# Interface notes on a nanobody against a mycobacterial LppP/LprE family lipoprotein

## The aspartate and the loops around it

The most distinctive residue of this site is an aspartate on a surface loop of the target, which the nanobody grips with an arginine and two aromatic side chains. The target is an LppP/LprE family lipoprotein from Mycobacteriaceae, and the chain used here may be one domain of it. All structures and outcomes below are computed by a prediction model; no assay has measured any of them.

Target sequence: MSEVDVAVAGLERLREDLEWRVSEAGGPTVAGVSWAHAIVPEGTVSTPDHVLLFCDGRFVGTATAEPRPYTRVVAASGDTVTVEYRWIVGDEPLAAPAGSGKVRYQVTADGVTPLNPPPWSETELS

Starting nanobody sequence: DVQLVESGGGLVQPGGSLRLSCAASESPISGYDMAWYRQGPGEQRELVAVIGIFGYTMYADSVKGRFTISRDNAKNMVYLLMSNLRPEDTAVYYCNRGTNEPWGQGTQVTVSS

The predicted pose of the binder on its target:
């Protein structure tokens, strides 16, 4: 069982019968940083996702404490992973969120540090 | 095509509570995220709450802790329980499958002292 598989299995589930699955992964960078994007299979475009972050093959944390919908890794370089988030601004379809912004995450053996504040309008998973 | 009918609105004092209902027909809701939106006087329609196909929920910051979205797929119903209502919650409330069209008539909520 890989370190990625173990980390994904350890995530808090959206519901007890729903397992996380890796949809995409990347790295390692020259600084040893890698990432995995976890989704719930059969979800929708608005189903919350997780981004797991690794330093030298060890899991060090997720990009956000709670999973978020519309999450996509767009870059990884050096010790930094960049995640794009989308959000609903008005009454647009849930499949076409109008809001967009990025958070850069510094990833080290000690954990994950966001380098800029979250850009989204606050909708919170509960 | 789905038909969505909102009900349960009315006039309420600040601090009061209302329970909105959304009855869906012609199509099941079970395979779709469902949402409540609202449009206040002279304002753009805005998202209030989402309930996903697996039951997770998300809320606008302005209503978090006061509103609760729920669904009953067997009855083809979506609900919005609104507590501790404020004058700024005054709006027409709409439910939707998160698509552009169609919108129903909505249900008016008025919070006034």
């Amino acid at each position: 069982m890989s370190e990625v598989d173990v980390a994904v299995a350890g995530l808090e589930r959206l519901r007890e019968d729903l397992e996380w699955r890796v949809s995409e992964a990347g790295g390692p960078t020259v600084a040893g940083v890698s990432w995995a994007h976890a989704i719930v299979p059969e979800g929708t475009v608005s189903t919350p996702d997780h981004v797991l972050l690794f330093c030298d093959g060890r899991f060090v944390g997720t990009a956000t404490a709670e999973p978020r919908p519309y999450t996509r890794v767009v870059a990884a370089s050096g010790d930094t992973v960049t995640v794009e988030y989308r959000w609903i601004v008005g009454d647009e379809p849930l499949a076409a969120p109008a809001g967009s912004g990025k958070v850069r995450y510094q990833v080290t053996a000690d954990g994950v540090t966001p380098l800029n504040p979250p850009p989204w309008s606050e909708t919170e998973l509960s | 095509d789905v038909q969505l009918v909102e009900s349960g609105g009315g006039l309420v004092q600040p601090g009061g509570s209302l329970r909105l209902s959304c009855a869906a027909s012609e199509s099941p809701i079970s395979g779709y995220d469902m949402a409540w939106y609202r449009q206040g006087p002279g304002e753009q329609r805005e998202l209030v709450a989402v309930i996903g196909i697996f039951g997770y929920t998300m809320y606008a910051d302005s209503v978090k802790g006061r509103f609760t979205i729920s669904r009953d797929n067997a009855k083809n119903m979506v609900y919005l329980l609104m507590s501790n209502l404020r004058p700024e919650d005054t709006a027409v409330y709409y439910c939707n499958r998160g698509t552009n069209e169609p919108w129903g008539q909505g249900t008016q909520v008025t919070v006034s002292s």

Numbering runs sequentially along each chain as shown, so nanobody positions may differ from the usual antibody schemes.

The aspartate is the target's Asp91. In the starting model the binder's Arg45 forms a salt bridge with it, while Tyr37 and Trp103 pack against it. Nearby, binder Leu47 rests on target Ile88, Asn100 on Pro93, and the backbone of Gly98 in CDR3 hydrogen-bonds with that of Leu94. On the other side, CDR2 sends Phe54 among target residues Arg15, Leu18, Val40, Glu42 and Gly43. From CDR1, Asp33 hydrogen-bonds to Thr44 and Ser46.

Each trial changes one or two binder residues in the template, the best design so far. Swaps join the template only when the result is predicted to be better.

## The CDR2 face: Leu14, Thr47 and Pro48

**Trial 1** tests G52D/Y56V, both in CDR2. Gly52 has no steady contact with the target, while Tyr56 packs on target Pro48 and Leu125. The likely effect of G52D/Y56V is that binding gets stronger, and both swaps enter the template. The pose shifts: Asp52 now hydrogen-bonds to Thr47, and Val56 packs on Leu14 and Pro48. A new polar contact and a snug nonpolar one may both help, but this trial cannot separate them.

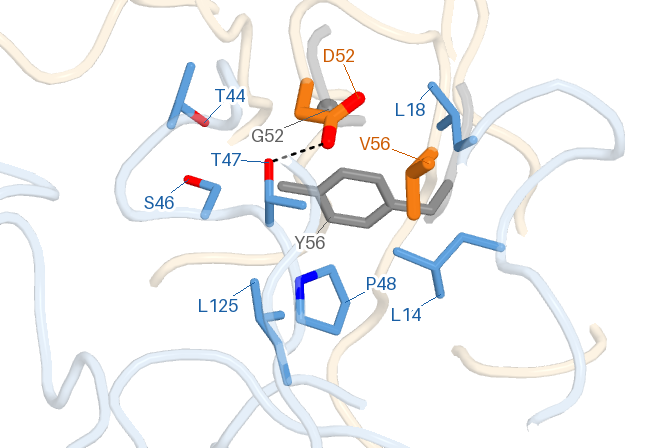
Close-up of G52D/Y56V, with the old side chains gray, the new ones orange and the target's residues, including Leu14, Thr47 and Pro48, blue. Throughout, dashed lines are the polar contacts of just the one model drawn; the text goes by what most predictions agree on, which may be fewer bonds.

Trial 2 tests V56I, at the CDR2 position that now packs on target Leu14 and Pro48. In comparison to the template, the binder carrying V56I shows a predicted gain in affinity for the target, so Ile56 is carried forward. It keeps both contacts and adds Leu18. The likely reason is size: isoleucine offers more nonpolar surface to a nonpolar patch.

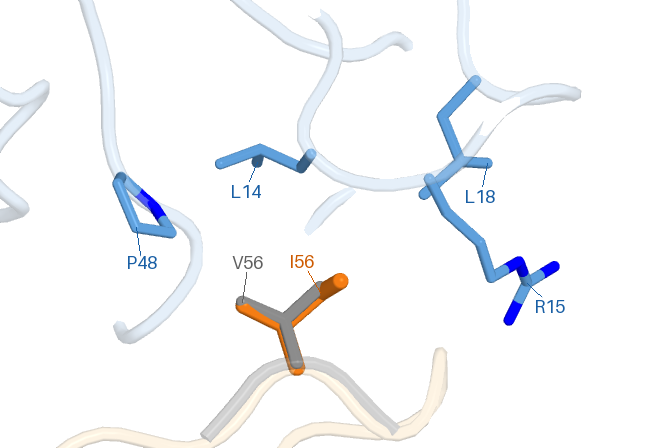
Close-up of V56I, with target residues Leu14, Arg15, Leu18 and Pro48.

Trial 3 tests M58R/G98L. Met58, in CDR2, packs on target Ser46, Pro48, Pro69, Leu125 and Ser126; Gly98, in CDR3, makes its backbone hydrogen bond with Leu94. The M58R/G98L variant is thought to leave this binder far less able to bind the target. Arg58 keeps only Leu125 and Ser126. Leu98 holds the backbone bond and adds contacts with Thr44, Leu94 and Ala95, yet Ile56 loses Pro48. A charged side chain probably suits the two prolines poorly, though the share of each swap is unknown.

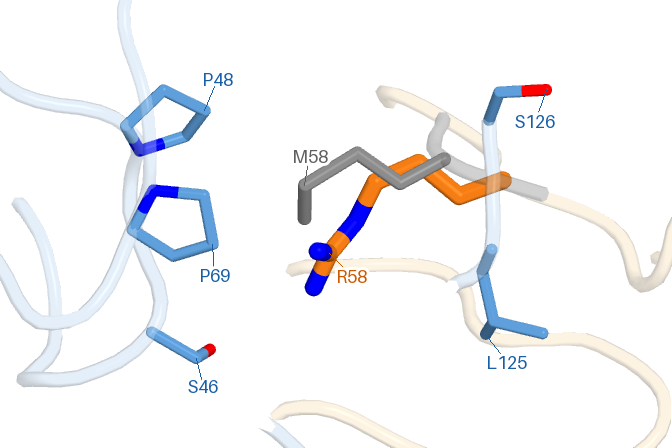
Close-up of M58R, with target residues Ser46, Pro48, Pro69, Leu125 and Ser126.

Trial 4 tests I53F/I56F in CDR2. Ile53 packs on target Thr44, and Ile56 on Leu14, Leu18 and Pro48. The likely effect of I53F/I56F is that binding gets much weaker. The model gives no dependable placement for this variant, so its contacts cannot be read. Two bulkier aromatic rings may be more than this face can take together.

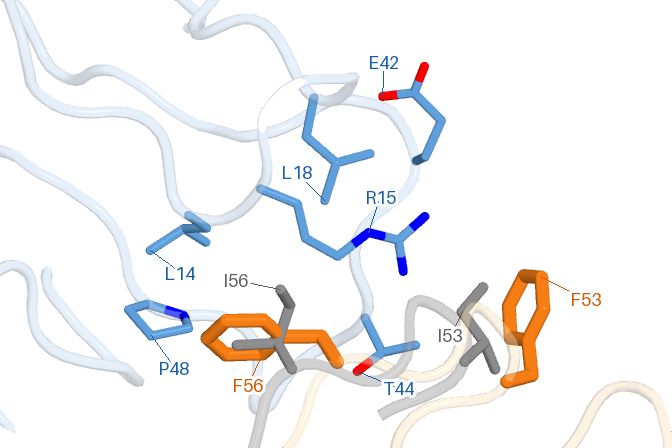
Close-up of I53F/I56F, with target residues including Leu14, Leu18, Thr44 and Pro48.

## CDR1 and CDR3 beside Thr44, Ser46 and Leu94

Trial 5 tests D33M/M58I. In CDR1, Asp33 hydrogen-bonds to target Thr44 and Ser46 and packs on Thr44; Met58 has the broad contacts described above. In comparison to the template, the binder carrying D33M/M58I shows a large predicted loss of affinity for the target. Ile58 keeps every contact of Met58, whereas Met33 packs on Thr44 and Leu94 without the hydrogen bonds. Losing that polar link is the more visible change, although the swaps were not tested apart.

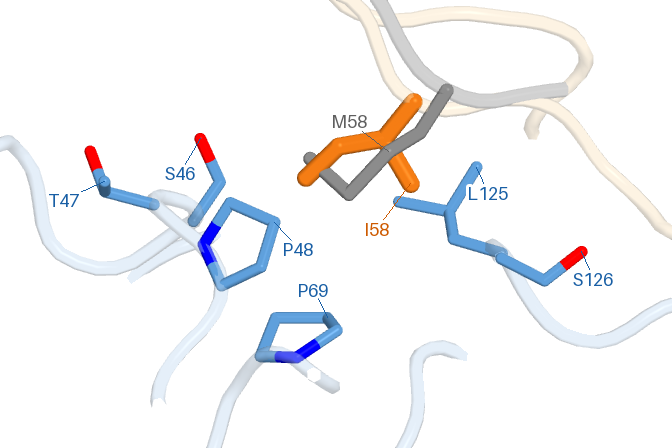
Close-up of M58I, with target residues including Ser46, Pro48, Pro69 and Leu125.

Trial 6 tests D52Y/G98I. Asp52 hydrogen-bonds to target Thr47, and Gly98 pairs through its backbone with Leu94. The D52Y/G98I variant is thought to leave this binder far less able to bind the target. Its placement is again too uncertain for contacts to be described. Both swaps add bulk where the template has a small residue, which may be the difficulty.

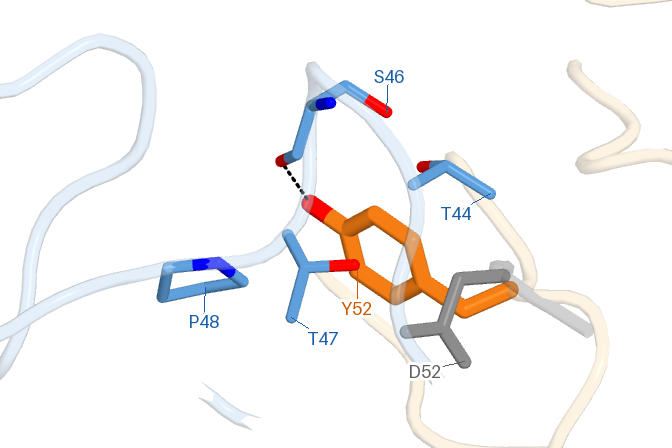
Close-up of D52Y, with target residues Thr44, Ser46, Thr47 and Pro48.

Trial 7 tests M34F in CDR1, at a position with no steady contact with the target. The likely effect of M34F is that binding gets stronger, and Phe34 joins the template. The new side chain does not touch the target either, so the contacts leave the gain unexplained. An indirect effect within the nanobody is possible.

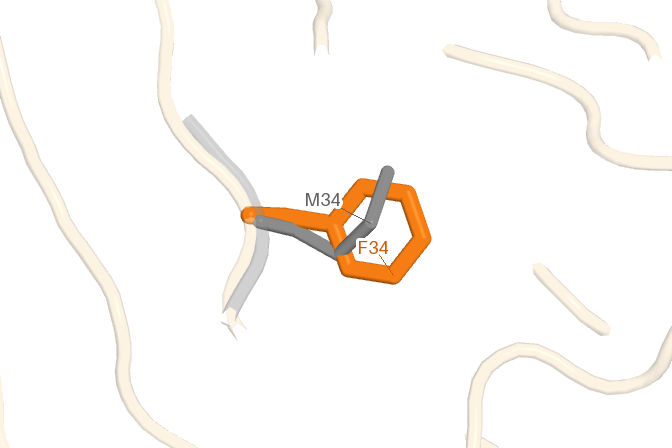
Close-up of M34F, where no target residue is close enough to be drawn.

## Thr47, Leu94 and the Arg15 to Gly43 pocket

Trial 8 tests D52A, replacing the CDR2 aspartate that hydrogen-bonds to target Thr47. In comparison to the template, the binder carrying D52A shows a large predicted loss of affinity for the target. Ala52 only grazes Thr47. Elsewhere, Ile56 loses Pro48 and Asn100 loses Pro93, while Val50 gains Leu94 and Asp61 gains a hydrogen bond to Ser126. Alanine has no polar group in its side chain to replace the lost bond, which probably contributes.

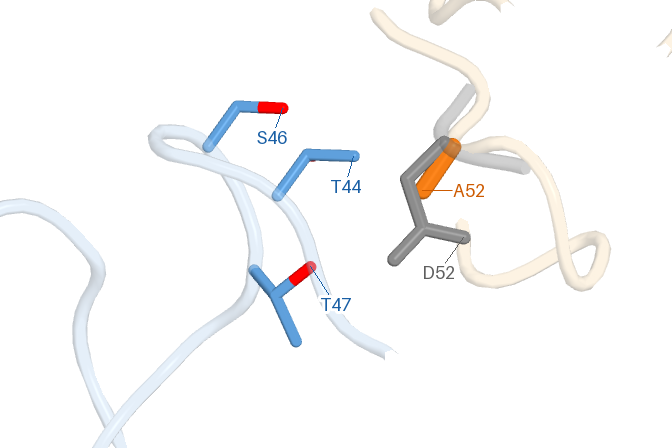
Close-up of D52A, with target residues Thr44, Ser46 and Thr47.

Trial 9 tests D52N at the same position, again starting from the aspartate bonded to target Thr47. The D52N variant is thought to leave this binder less able to bind the target. Asn52 still hydrogen-bonds to Thr47, and Val50 gains Leu94. Asparagine is close to aspartate in size but uncharged, so the negative charge may matter beyond the hydrogen bond itself.

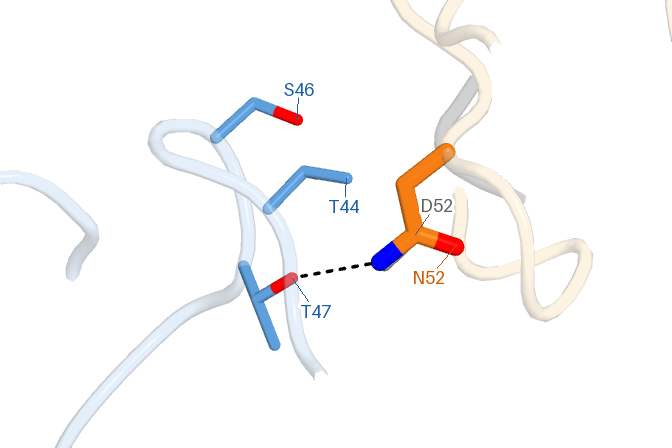
Close-up of D52N, with target residues Thr44, Ser46 and Thr47.

Trial 10 tests I29F/D33P in CDR1. Ile29 has no steady contact with the target, while Asp33 holds Thr44 and Ser46. The likely effect of I29F/D33P is that binding gets much weaker. Phe29 still makes no steady contact. Pro33 packs on Leu94 but has no polar side chain to restore the hydrogen bonds, a plausible cause of the loss. Asn100 also drops its contact with Pro93.

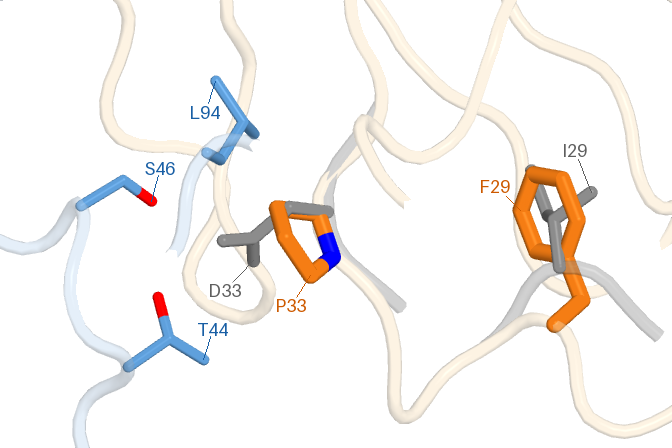
Close-up of I29F/D33P, with target residues Thr44, Ser46 and Leu94.

Trial 11 tests F54Y/Y59Q in CDR2. Phe54 packs on target Leu18, Val40, Glu42 and Gly43, and its backbone hydrogen-bonds to Arg15; Tyr59 shares a backbone hydrogen bond with Ser126. In comparison to the template, the binder carrying F54Y/Y59Q shows a predicted loss of affinity for the target. Tyr54 gains hydrogen bonds to the backbone of Pro41 and Glu42 but leaves Gly43. Gln59 pairs with Glu124 instead, and binder Asp61 now lies near that glutamate. The two like charges should repel, which may offset the new bonds.

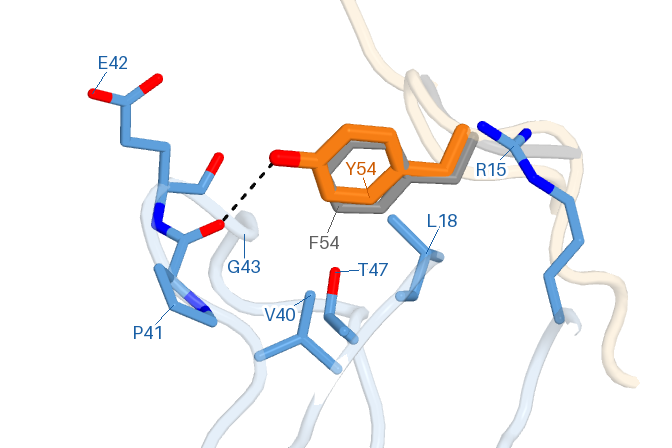
Close-up of F54Y, with target residues including Arg15, Leu18, Val40, Pro41 and Glu42.

Trial 12 tests G98F alone, at the CDR3 glycine whose backbone bonds with that of target Leu94. The G98F variant is thought to leave this binder far less able to bind the target. Phe98 keeps that bond, adds another with Ala95, and packs on both residues. The contacts therefore do not show the cost. Phenylalanine's bulk at a glycine position is a likely source of strain.

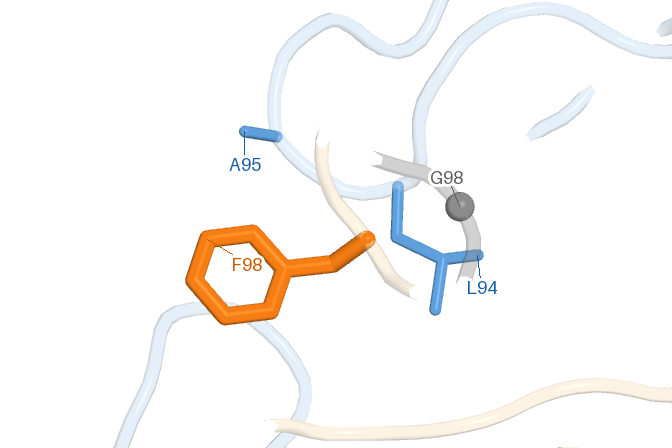
Close-up of G98F, with target residues Leu94 and Ala95.

Trial 13 tests F54V alone, at the CDR2 residue set among target Leu18, Val40, Glu42 and Gly43. The likely effect of F54V is that binding gets much weaker. Val54 keeps the backbone hydrogen bond to Arg15 and touches Leu18 and Glu42, but it no longer reaches Val40 or Gly43. Ile56 also loses Pro48. Valine is probably too small to fill the space left by the aromatic ring.

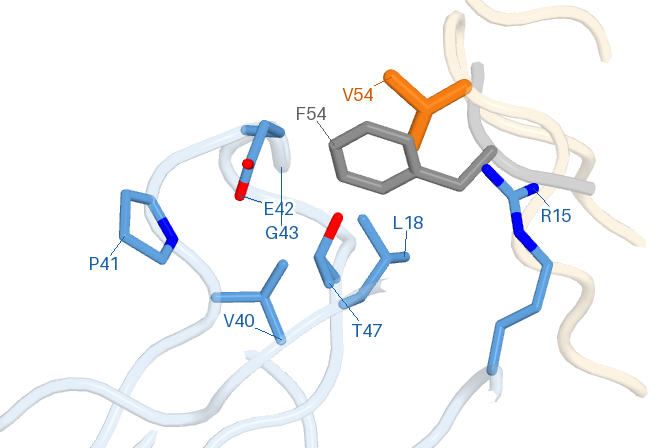
Close-up of F54V, with target residues including Arg15, Leu18, Val40, Glu42 and Gly43.

Trial 14 tests D52G, which returns the CDR2 position facing target Thr47 to the starting glycine. In comparison to the template, the binder carrying D52G shows a predicted loss of affinity for the target. Gly52 just brushes Ser46, and the bond to Thr47 is gone. Val50 gains Leu94, and the Asn100 side chain hydrogen-bonds to the backbone of Asp91, apparently without making up the difference. With no side chain, glycine cannot replace what aspartate supplies.

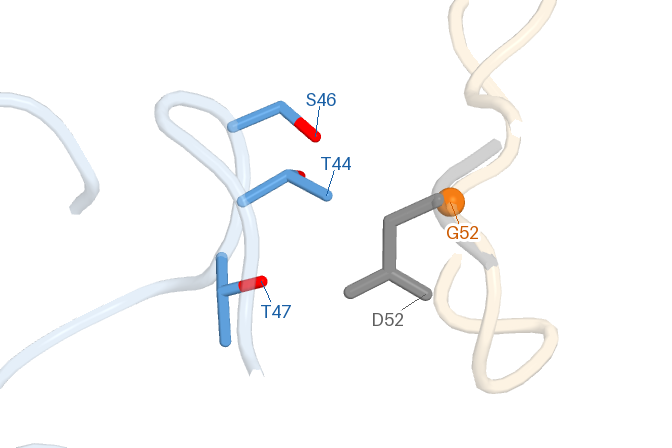
Close-up of D52G, with target residues Thr44, Ser46 and Thr47.

## The Thr44 loop and the outer rim

Trial 15 tests D33T/N100V. Asp33 hydrogen-bonds to target Thr44 and Ser46, and Asn100, in CDR3, packs on Pro93. The D33T/N100V variant is thought to leave this binder far less able to bind the target. Thr33 has only slight contact with Thr44 and Leu94, and Val100 with Pro93. Leu47 and Val50 lose Leu125, Ile53 loses Thr44, and Asp61 comes close to the like-charged Glu124. Threonine is polar but shorter than aspartate and uncharged, which may be why the hydrogen bonds are lost.

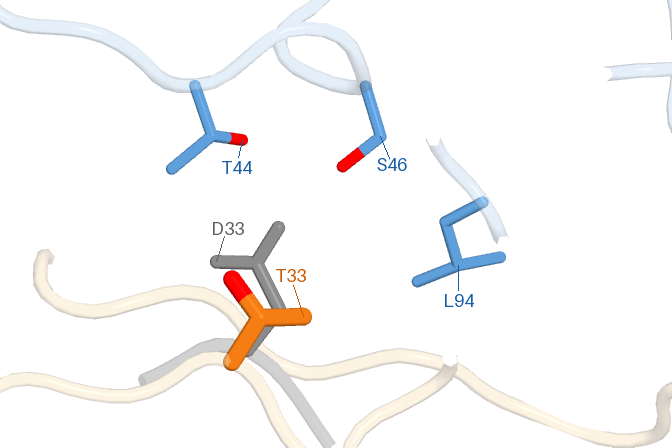
Close-up of D33T, with target residues Thr44, Ser46 and Leu94.

Trial 16 tests D33K/G98D, changing the CDR1 residue bonded to target Thr44 and Ser46 and the CDR3 glycine paired with Leu94. The likely effect of D33K/G98D is that binding gets much weaker. No trustworthy arrangement emerges for this variant, so there are no contacts to compare. Reversing the charge at position 33 may be part of the problem.

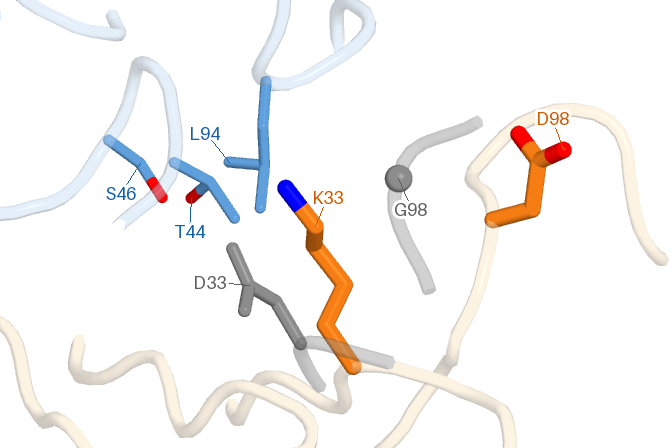
Close-up of D33K/G98D, with target residues Thr44, Ser46 and Leu94.

Trial 17 tests Y32N/Y59P. Tyr32, in CDR1, has no steady contact with the target; Tyr59, in CDR2, shares a backbone hydrogen bond with Ser126. In comparison to the template, the binder carrying Y32N/Y59P shows a predicted gain in affinity for the target, and both swaps are carried forward. Neither new residue touches the target steadily. Leu47, Val50 and Met58 leave Leu125, while Val50 gains Leu94 and Asp61 hydrogen-bonds to Ser121 and packs on it. This exchange does not clearly explain the gain, nor which swap brings it.

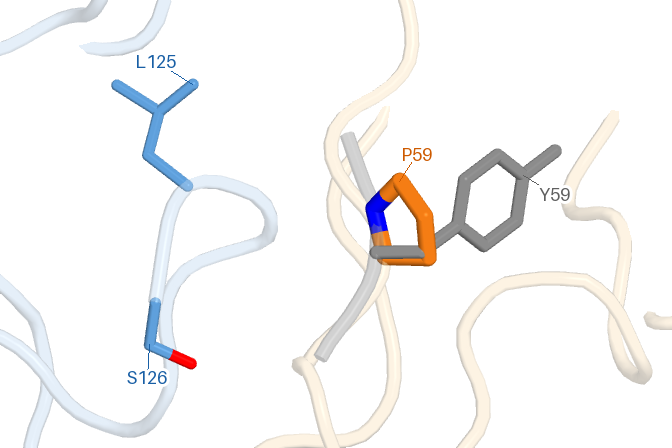
Close-up of Y59P, with target residues Leu125 and Ser126.

Trial 18 tests I53S/I56F in CDR2, where Ile53 packs on target Thr44 and Ile56 on Leu14, Leu18 and Pro48. The I53S/I56F variant is thought to leave this binder far less able to bind the target. Ser53 hardly meets Thr44, and Phe56 keeps Leu14 and Pro48 but not Leu18. Met58 loses Pro48, and Asp61 loses its packing on Ser121. Serine's small, polar side chain gives up nonpolar contact, a probable part of the loss.

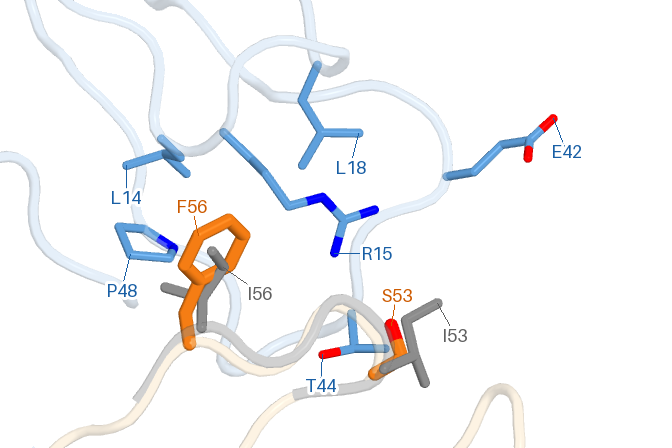
Close-up of I53S/I56F, with target residues including Leu14, Leu18, Thr44 and Pro48.

Trial 19 tests D33Y/M58N. Asp33 still bonds to target Thr44 and Ser46, and Met58 now packs on Ser46, Pro48 and Pro69. The likely effect of D33Y/M58N is that binding gets much weaker. Tyr33 packs on Thr44, Val45 and Leu94 without the hydrogen bonds, and Asn58 has only a faint contact with Ser46. Asp61 also loses Ser121. Shorter, polar asparagine is a poor match for the two prolines, so both positions may contribute.

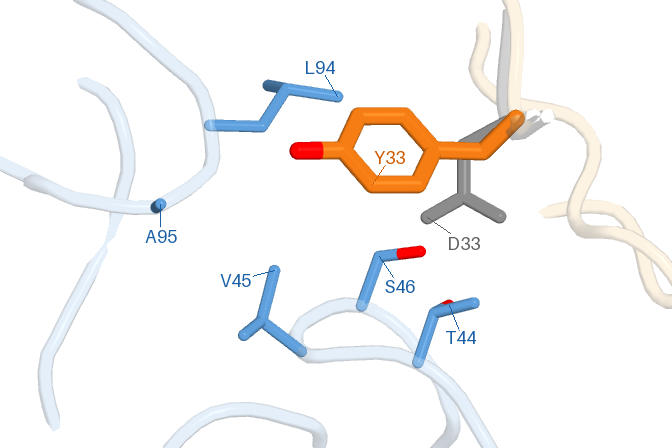
Close-up of D33Y, with target residues including Thr44, Val45, Ser46 and Leu94.

## What this target wants from a binder

The best design is the template left by trial 17. It differs from the starting nanobody by Y32N, M34F, G52D, Y56I and Y59P, and is predicted to bind far better.

Final nanobody sequence: DVQLVESGGGLVQPGGSLRLSCAASESPISGNDFAWYRQGPGEQRELVAVIDIFGITMPADSVKGRFTISRDNAKNMVYLLMSNLRPEDTAVYYCNRGTNEPWGQGTQVTVSS

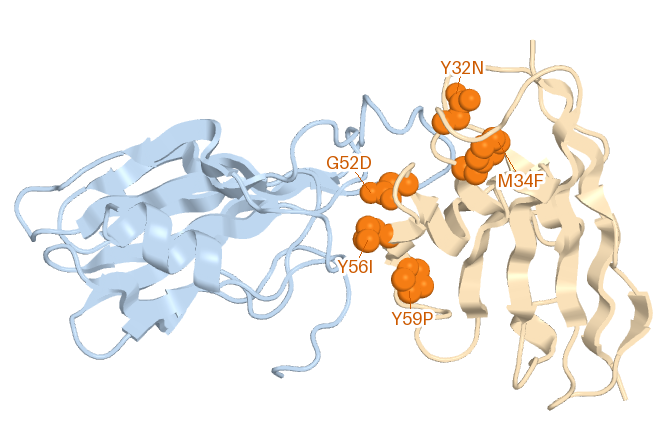
The whole final complex, with the target pale blue, the binder pale orange and the side chains that differ from the start shown as orange spheres.

At position 52, the predictions favor aspartate, which hydrogen-bonds to target Thr47. Alanine, asparagine and glycine each do worse alone, and asparagine does so with the hydrogen bond intact, so both the bond and the charge seem to count.

Position 56 calls for a mid-sized nonpolar side chain against Leu14, Leu18 and Pro48. Isoleucine improves on valine in a direct comparison. Phenylalanine appears only in losing pairs that also change Ile53, so its own effect is unsettled.

Position 54 favors a large aromatic residue among Leu18, Val40, Glu42 and Gly43. Valine alone is much worse; tyrosine was tried only alongside Y59Q, which leaves its value open.

At position 98, glycine is the safe choice. Phenylalanine alone is much worse despite extra contacts, and the pairs bringing leucine, isoleucine or aspartate there also lose heavily.

Aspartate at position 33 accompanies every gain, with hydrogen bonds to Thr44 and Ser46. Methionine, proline, threonine, lysine and tyrosine all fare much worse, but always with a second swap. Keeping the aspartate is therefore well supported, though not proven by a single change. The same caution applies to Met58, whose long nonpolar side chain suits Pro48 and Pro69, and to Ile53 on Thr44.

The grip on Asp91 by Arg45, Tyr37 and Trp103 persists in the final model. None of these three was varied, so keeping them is prudent rather than tested. Away from direct contact, M34F helps on its own, and Y32N/Y59P helps as a pair, for reasons the contacts do not reveal.

Overall, the predictions favor acidic side chains facing Thr44, Ser46 and Thr47, fitted nonpolar ones over the leucines and prolines, and no added bulk at Gly98. They also suggest that gaining contacts is not enough: several variants do so and are still expected to bind less well.